The starting design is a 77-residue minibinder whose two helices lie against the target, a bacterial polymerase beta nucleotidyltransferase domain-containing protein.

Target sequence: MERFLRERIVETLRARLPGLLSIYAFGSRIAGTEGPGSDLDLAVLVEGYADPWELFDLAGVLADLAGIPVDLLDLRAASTVMQYQVLTRSQCWWARDLRARLFEAAVLSEKTALDEARAGLLADIERRGMVYGR

Starting design: MSKREEVLIRIKLYQAFKEIYYVLLEAAAEASSSGSSSSEELLALAERYREAYKQLRRQLRKLYRKFKKEEEEEEEQ

Predicted starting complex, target first:
């Protein structure tokens, strides 16, 4: 049962990651584009950063539990682009408290600032077209 | 270099390939929205990175299980 599996995954992550703040499911299984043998893509937010070794071990434990490949991402360690992509295409399976919501807001703010900075740079380049139009 | 360090380096490489895959997906979506013909090329490249990091993950899981088994046997000695 998919709901039962989700509950077991959340329980396992909470037990193994003591600073866990939130869990997100994303990727093809959330987008509805999965095929046979598609991964279960999960991202976790912890206080600080997760140990890559422990996260890899835990993904293997979850794969055995789920019977499908599981990929586990340390969300804080990912680039702003990747963080944004995950958060805007995910389901939040669990959150401890407001700190998860604050992190999400910070990512959206950083991505907006990045987009505005790139737009401003592009506008400056076009205004200076003589540099590149010569 | 220890066996643990060898596994950790490969975990980092696998994560880097995964990061590249998602960046390429974003680039492909942007190209599609702007009507650029590059979208198909970016998706094909993204698929190559997806295949690569999934294959690396499979190899890592085998290496990790072997490492854990050897550690367990050493502790019994």
């Amino acid at each position: 049962m998919e709901r039962f599996l989700r509950e077991r995954i959340v329980e396992t992550l909470r037990a193994r990651l003591p600073g866990l703040l939130s869990i997100y499911a994303f990727g093809s299984r959330i987008a509805g584009t999965e095929g046979p043998g598609s991964d279960l893509d999960l991202a976790v937010l912890v206080e600080g950063y997760a140990d890559p070794w422990e996260l890899f071990d835990l993904a293997g434990v979850l794969a055995d539990l789920a019977g499908i490949p599981v990929d586990l991402l340390d969300l804080r360690a990912a680039s702003t682009v990747m963080q944004y992509q995950v958060l805007t295409r995910s389901q939040c399976w669990w959150a401890r408290d407001l700190r998860a919501r604050l992190f999400e807001a910070a990512v959206l703010s950083e991505k907006t600032a990045l987009d505005e900075a790139r737009a401003g740079l592009l506008a400056d380049i076009e205004r200076r077209g003589m540099v590149y139009g010569r | 270099m220890s066996k643990r360090e060898e596994v950790l380096i490969r975990i980092k490489l696998y994560q880097a390939f995964k990061e590249i895959y998602y960046v390429l997906l974003e680039a492909a979506a942007e190209a599609s929205s702007s009507g650029s013909s590059s979208s198909e090329e970016l998706l094909a490249l993204a698929e190559r990175y997806r295949e690569a990091y999934k294959q690396l993950r499979r190899q890592l899981r085998k290496l990790y299980r072997k490492f854990k088994k050897e550690e367990e046997e050493e502790e019994e000695q």

Both helices meet the target's Trp53 and Phe56. Farther along, the first helix reaches the target's Asp71, Ser79, Met82 and Lys111, while the second forms salt bridges with its Asp39. All structures are computed, and every change in binding reflects a model's assessment of the interface, not a measurement. Each step modifies the reference, the best design up to that point.

## Step 1: position 53

Replacing the binder's tyrosine 53 with valine leaves predicted binding about the same. The tyrosine only grazes the target's Asp71, and valine makes no lasting contact, so the ring appears to contribute little. The reference stands.

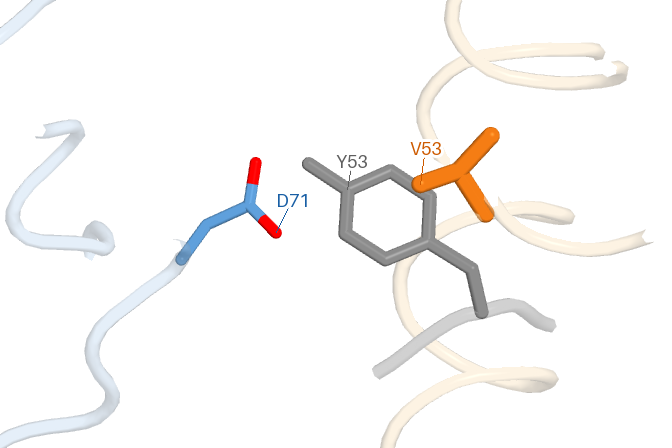
Tyrosine 53 to valine near Asp71, with the old side chain in gray, the new one in orange and target residues in blue. Throughout, dashed lines are the polar contacts of just the one model drawn; the text goes by what most predictions agree on, which may be fewer bonds.

## Step 2: position 65

The predicted effect of arginine 65 to tyrosine is neutral. Arginine brushes the target's Asp64, and tyrosine brushes both Asp64 and Gly60. Neither engages firmly, and the replacement is not kept.

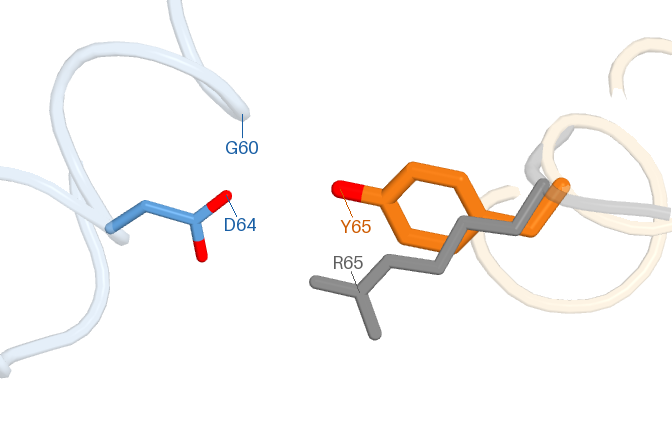
Arginine 65 to tyrosine beside the target's Gly60 and Asp64.

## Step 3: position 19

With glutamate 19 to leucine, predicted affinity decreases. Glutamate, on the first helix, hydrogen bonds to the side chain and backbone of Ser79 in a target loop and rests against Met82. Leucine keeps only the Met82 contact. Losing the hydrogen bonds probably outweighs the contacts gained elsewhere with the target's Asp41 and Gln85, and glutamate stays.

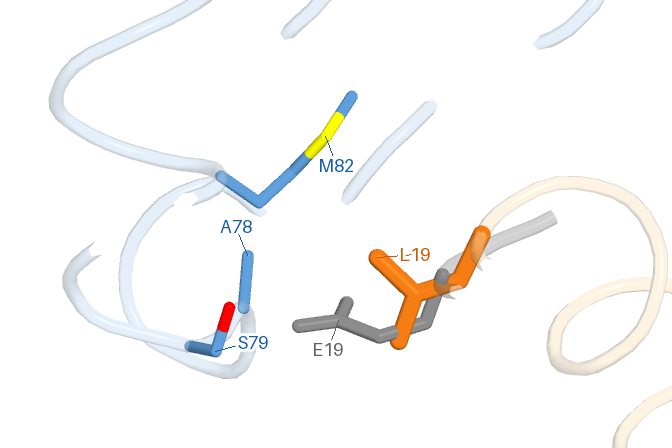
Glutamate 19 to leucine with the target's Ala78, Ser79 and Met82.

## Step 4: position 57

Arginine 57 to lysine scores level with the reference in the prediction. Lysine preserves the salt bridge to the target's Asp39 and gains a hydrogen bond to the backbone of its Val70, which the binder's Arg61 loses. Either positive side chain seems to serve, and arginine is retained.

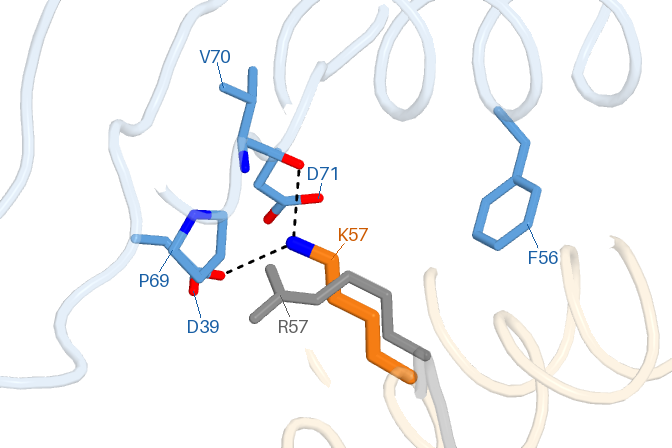
Arginine 57 to lysine with the target's Asp39, Phe56, Pro69, Val70 and Asp71.

## Step 5: positions 4 and 19

When arginine 4 to leucine is combined with glutamate 19 to lysine, predicted binding is far weaker. In the reference, Arg4 lies against the target's Trp53 and Glu19 bonds to its Ser79. The variant cannot be placed reliably, so its contacts are unknown. Lysine cannot accept hydrogen bonds as glutamate does, a plausible cause, but the replacements are not separated. Both are dropped.

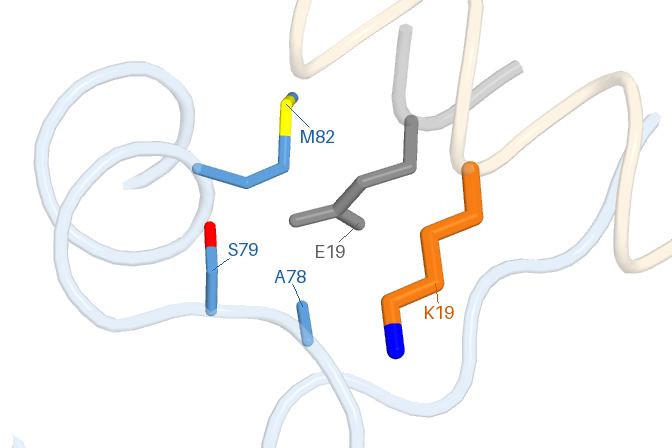
Glutamate 19 to lysine with the target's Ala78, Ser79 and Met82.

## Step 6: position 19

The variant carrying glutamate 19 to aspartate is predicted to bind far better. Aspartate keeps the hydrogen bonds to the target's Ser79 and the contact with Met82, and now also sits snugly against Ser79. Elsewhere, the binder's Leu8, Tyr14 and Lys18 gain contacts with the target's Pro52, Phe56 and Asp41, respectively, although Lys54 loses its salt bridge to Asp39.

Presenting the same carboxylate on a shorter, less flexible side chain may let the first helix settle closer. This design becomes the reference.

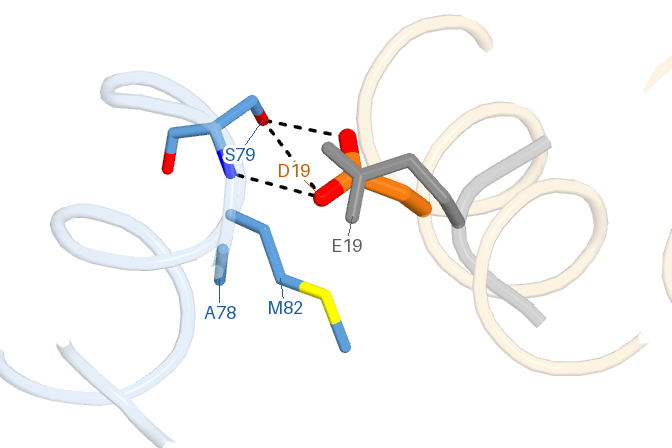
Glutamate 19 to aspartate with the target's Ala78, Ser79 and Met82.

## Step 7: positions 11 and 19

Isoleucine 11 to valine together with aspartate 19 to histidine has a strongly negative predicted effect. Ile11 had nestled against the target's Pro52, Trp53 and Phe56, while Asp19 held Ser79. The model finds no dependable arrangement for the variant. Less hydrophobic bulk at one site, a ring replacing the carboxylate at the other, or both could be responsible. Neither is kept.

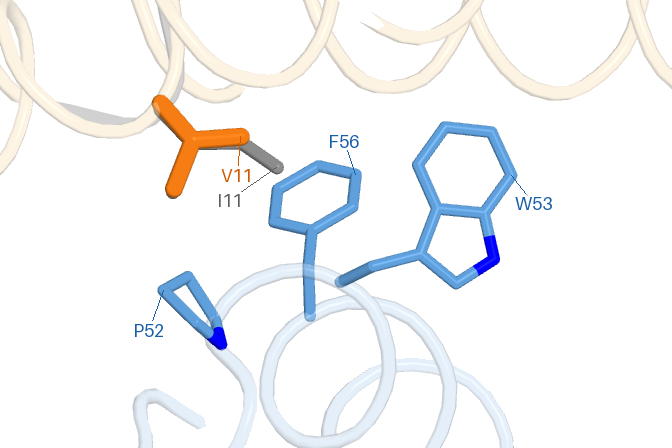
Isoleucine 11 to valine with the target's Pro52, Trp53 and Phe56.

## Step 8: position 26

Predicted affinity increases with glutamate 26 to tyrosine. Glutamate touches the target's Val81 and forms salt bridges with Lys111 and Arg118, but it also lies near the similarly charged Asp115. Tyrosine lays its ring against Val81, Gln85 and Lys111 and hydrogen bonds to Lys111 and Asp115.

Broader packing and relief from repulsion probably more than repay the lost salt bridges on this surface of mixed charge. Tyr26 enters the reference.

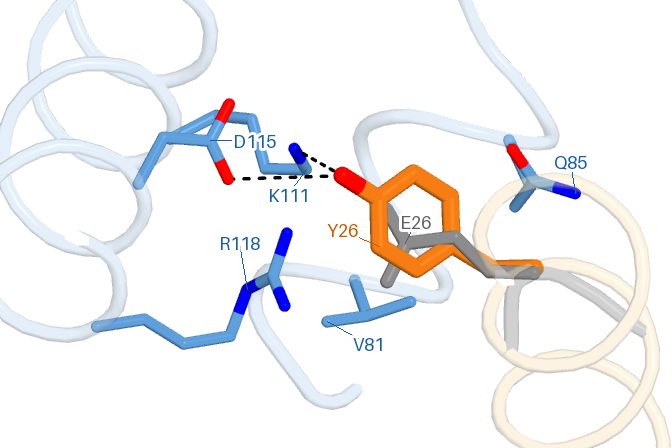
Glutamate 26 to tyrosine with the target's Val81, Gln85, Lys111, Asp115 and Arg118.

## Step 9: positions 4 and 25

The pairing of arginine 4 to glutamate and leucine 25 to threonine is predicted to bind worse. Glutamate only skims the target's Trp53, where arginine had rested, and threonine loses leucine's faint contact with Gln85. The binder's Tyr14 also leaves the target's Phe56. Arginine generally suits an aromatic face better than glutamate does, but threonine also favors helices less than leucine, so either could be the cause. The reference is unchanged.

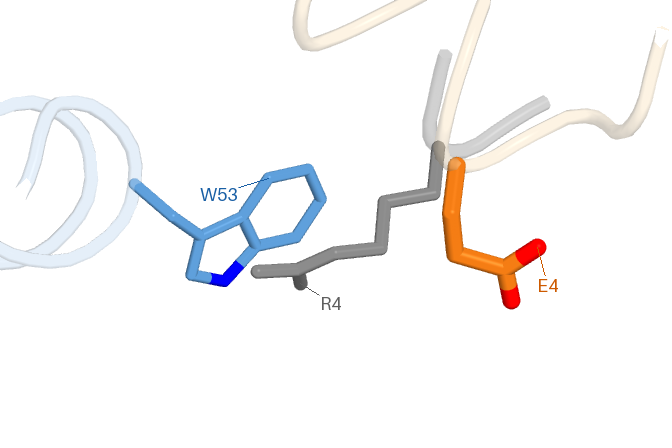
Arginine 4 to glutamate beside the target's Trp53.

## Step 10: position 29

Alanine 29 to arginine makes no clear difference to predicted affinity. Alanine has no regular partner, and arginine merely brings a positive charge near the target's Arg89. With no favorable contact of its own, it is not adopted.

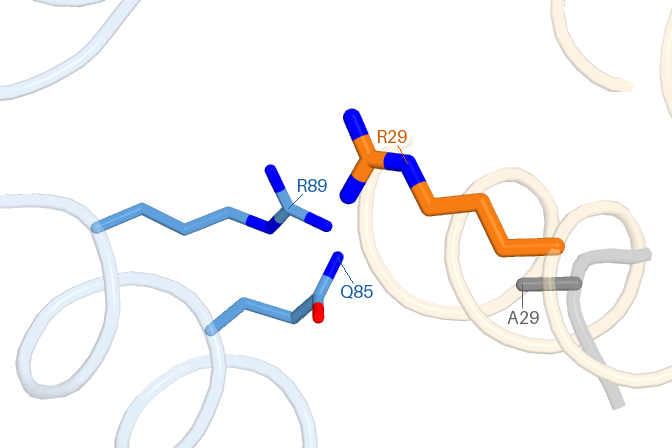
Alanine 29 to arginine near the target's Gln85 and Arg89.

## Step 11: position 34

After serine 34 to glycine, predicted binding holds steady. Neither residue makes sustained contact with the target from this far end of the first helix, and serine remains.

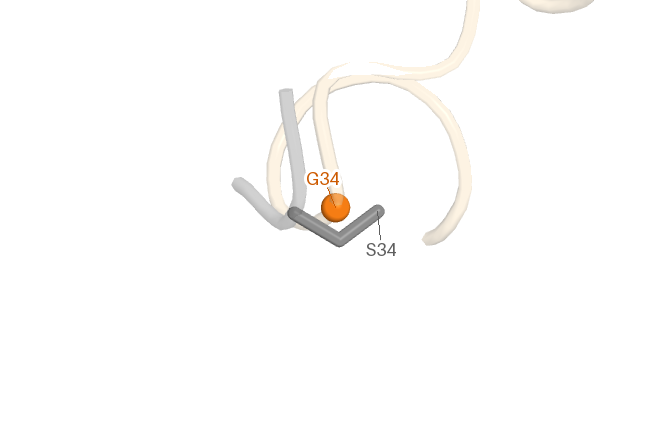
Serine 34 to glycine, with no target residue close enough to be drawn.

## Step 12: position 30

For glutamate 30 to glutamine, the predicted effect is negligible. The neutral amide gives up the salt bridge to the target's Arg118 and finds no other partner, suggesting that this peripheral charge pair adds little. Glutamate stays.

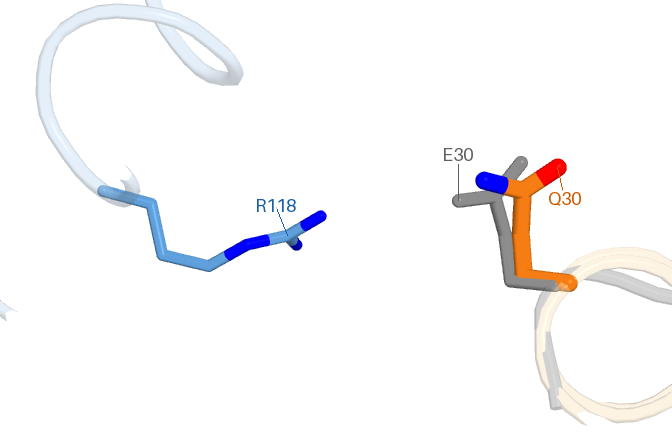
Glutamate 30 to glutamine near the target's Arg118.

## Step 13: positions 7 and 18

With valine 7 to isoleucine and lysine 18 to isoleucine, predicted binding is stronger. Ile7 contacts the target's Trp53, as valine did. Lys18 had formed salt bridges with the target's Asp41 and Asp71 and touched Met82, whereas Ile18 fits against the strand residues Asp71 and Leu73. The binder's Leu8, Lys12 and Gln15 gain packing with Trp53, Pro52 and Leu73, respectively, while Tyr26 loses its hydrogen bond to Asp115.

Better nonpolar packing may compensate for the salt bridges, since burying a charge is costly, but neither replacement can be credited alone. Both pass into the reference.

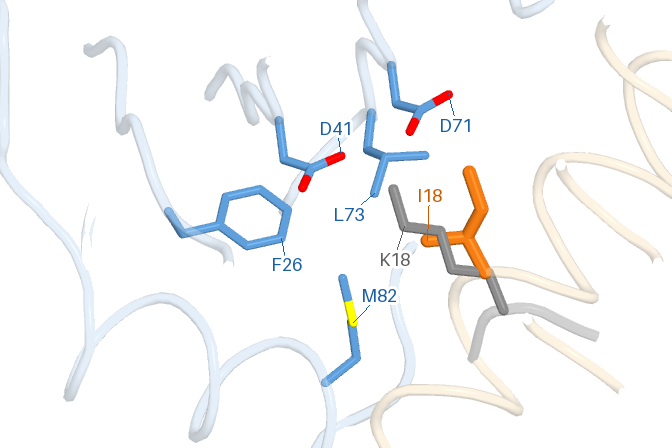
Lysine 18 to isoleucine with the target's Phe26, Asp41, Asp71, Leu73 and Met82.

## Step 14: positions 57 and 61

The design with arginine 57 to serine and arginine 61 to glutamine scores below the reference in the prediction. Arg57 had formed salt bridges with the target's Asp39 and Asp71 and leaned on Pro69, whereas serine only just reaches Phe56. Gln61 keeps arginine's packing against Phe56 but not its hydrogen bond to that residue's backbone. Removing positive charge beside an acidic patch is a likely explanation, though each replacement's share is unknown. Both arginines are retained.

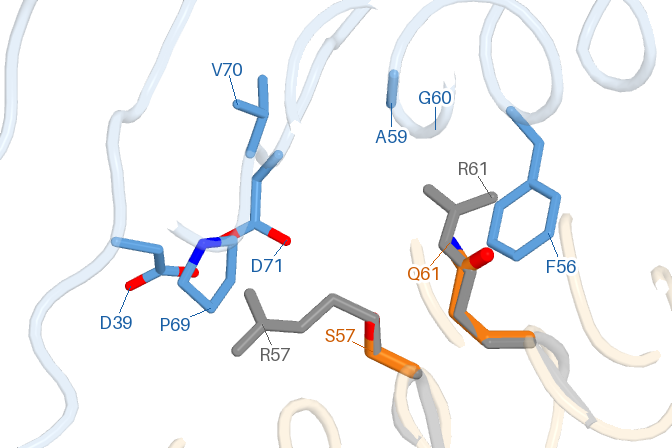
Arginine 57 to serine and arginine 61 to glutamine with the target's Asp39, Phe56, Ala59, Gly60, Pro69, Val70 and Asp71.

## Step 15: position 64

Predicted affinity is essentially unchanged by tyrosine 64 to phenylalanine. The ring still covers the target's Trp53, Phe56 and Asp57. The hydrogen bond to Asp57 disappears, while the binder's Lys68 gains a salt bridge to that residue. The hydroxyl thus appears dispensable, but the reference keeps tyrosine.

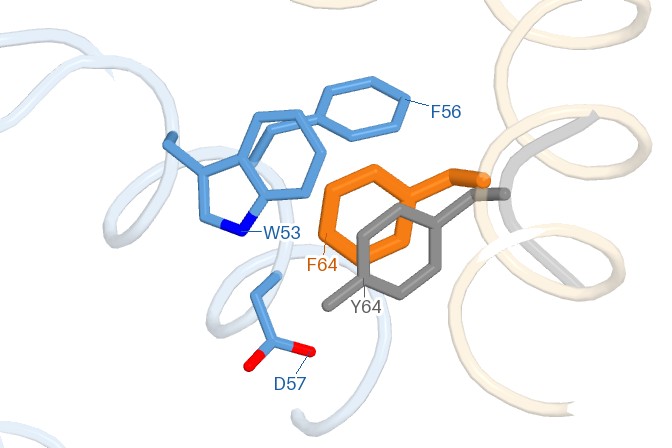
Tyrosine 64 to phenylalanine with the target's Trp53, Phe56 and Asp57.

## Step 16: position 73

Glutamate 73 to arginine is predicted to bind about as well as the reference. Neither side chain engages the target from this position near the binder's C-terminus, which probably explains why reversing the charge matters so little. The replacement is not kept.

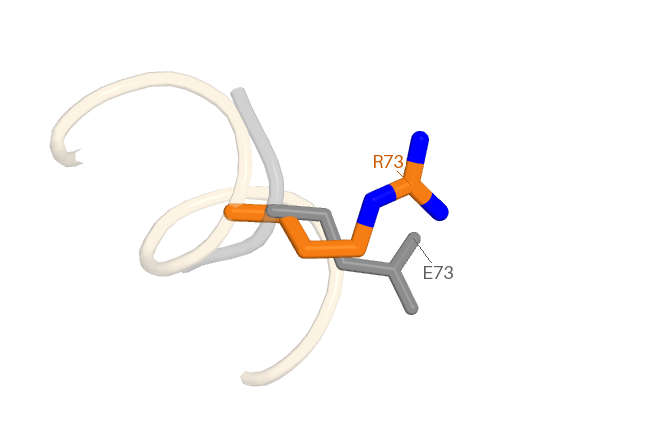
Glutamate 73 to arginine, with no target residue near enough to be shown.

## The final design

The best design comes from step 13 and is predicted to bind far better than the start, with a confidently modelled interface. It carries valine 7 to isoleucine, lysine 18 to isoleucine, glutamate 19 to aspartate and glutamate 26 to tyrosine, all on the first helix.

Final design: MSKREEILIRIKLYQAFIDIYYVLLYAAAEASSSGSSSSEELLALAERYREAYKQLRRQLRKLYRKFKKEEEEEEEQ

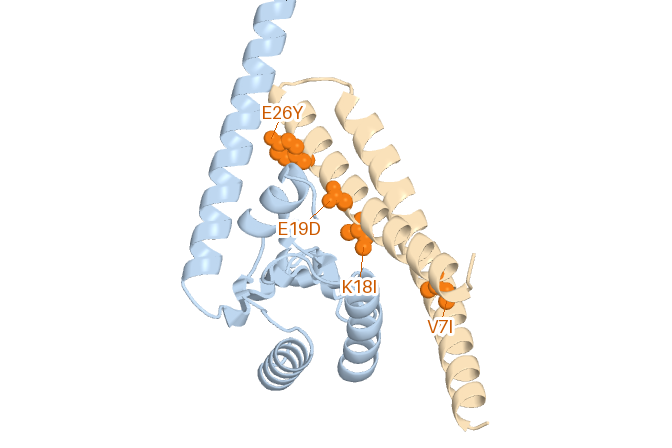
The final complex, with the target in pale blue, the binder in pale orange and side chains that differ from the start as orange spheres.

## What the target wants

The predictions most clearly favor a short carboxylate at binder position 19, where aspartate holds the target's Ser79 loop. At position 26 they favor tyrosine over glutamate, against the target's Val81, Gln85 and Lys111. Isoleucines at positions 7 and 18, facing Trp53 and Leu73, are favored as a pair.

The preferred design also surrounds the target's Trp53 and Phe56 with Arg4, Leu8, Ile11, Leu60, Phe67 and an aromatic ring at position 64. It keeps Arg61 against Phe56 and a long, positive side chain at position 57 facing Asp39.

The predictions argue against losing the carboxylate at position 19 or removing Arg57 and Arg61 together. Replacing Arg4 or shrinking Ile11 calls for caution, although these were tried only alongside other changes. The replacements tried at binder positions 29, 30, 34, 53, 65 and 73, at or beyond the edge of the interface, offer no predicted gain.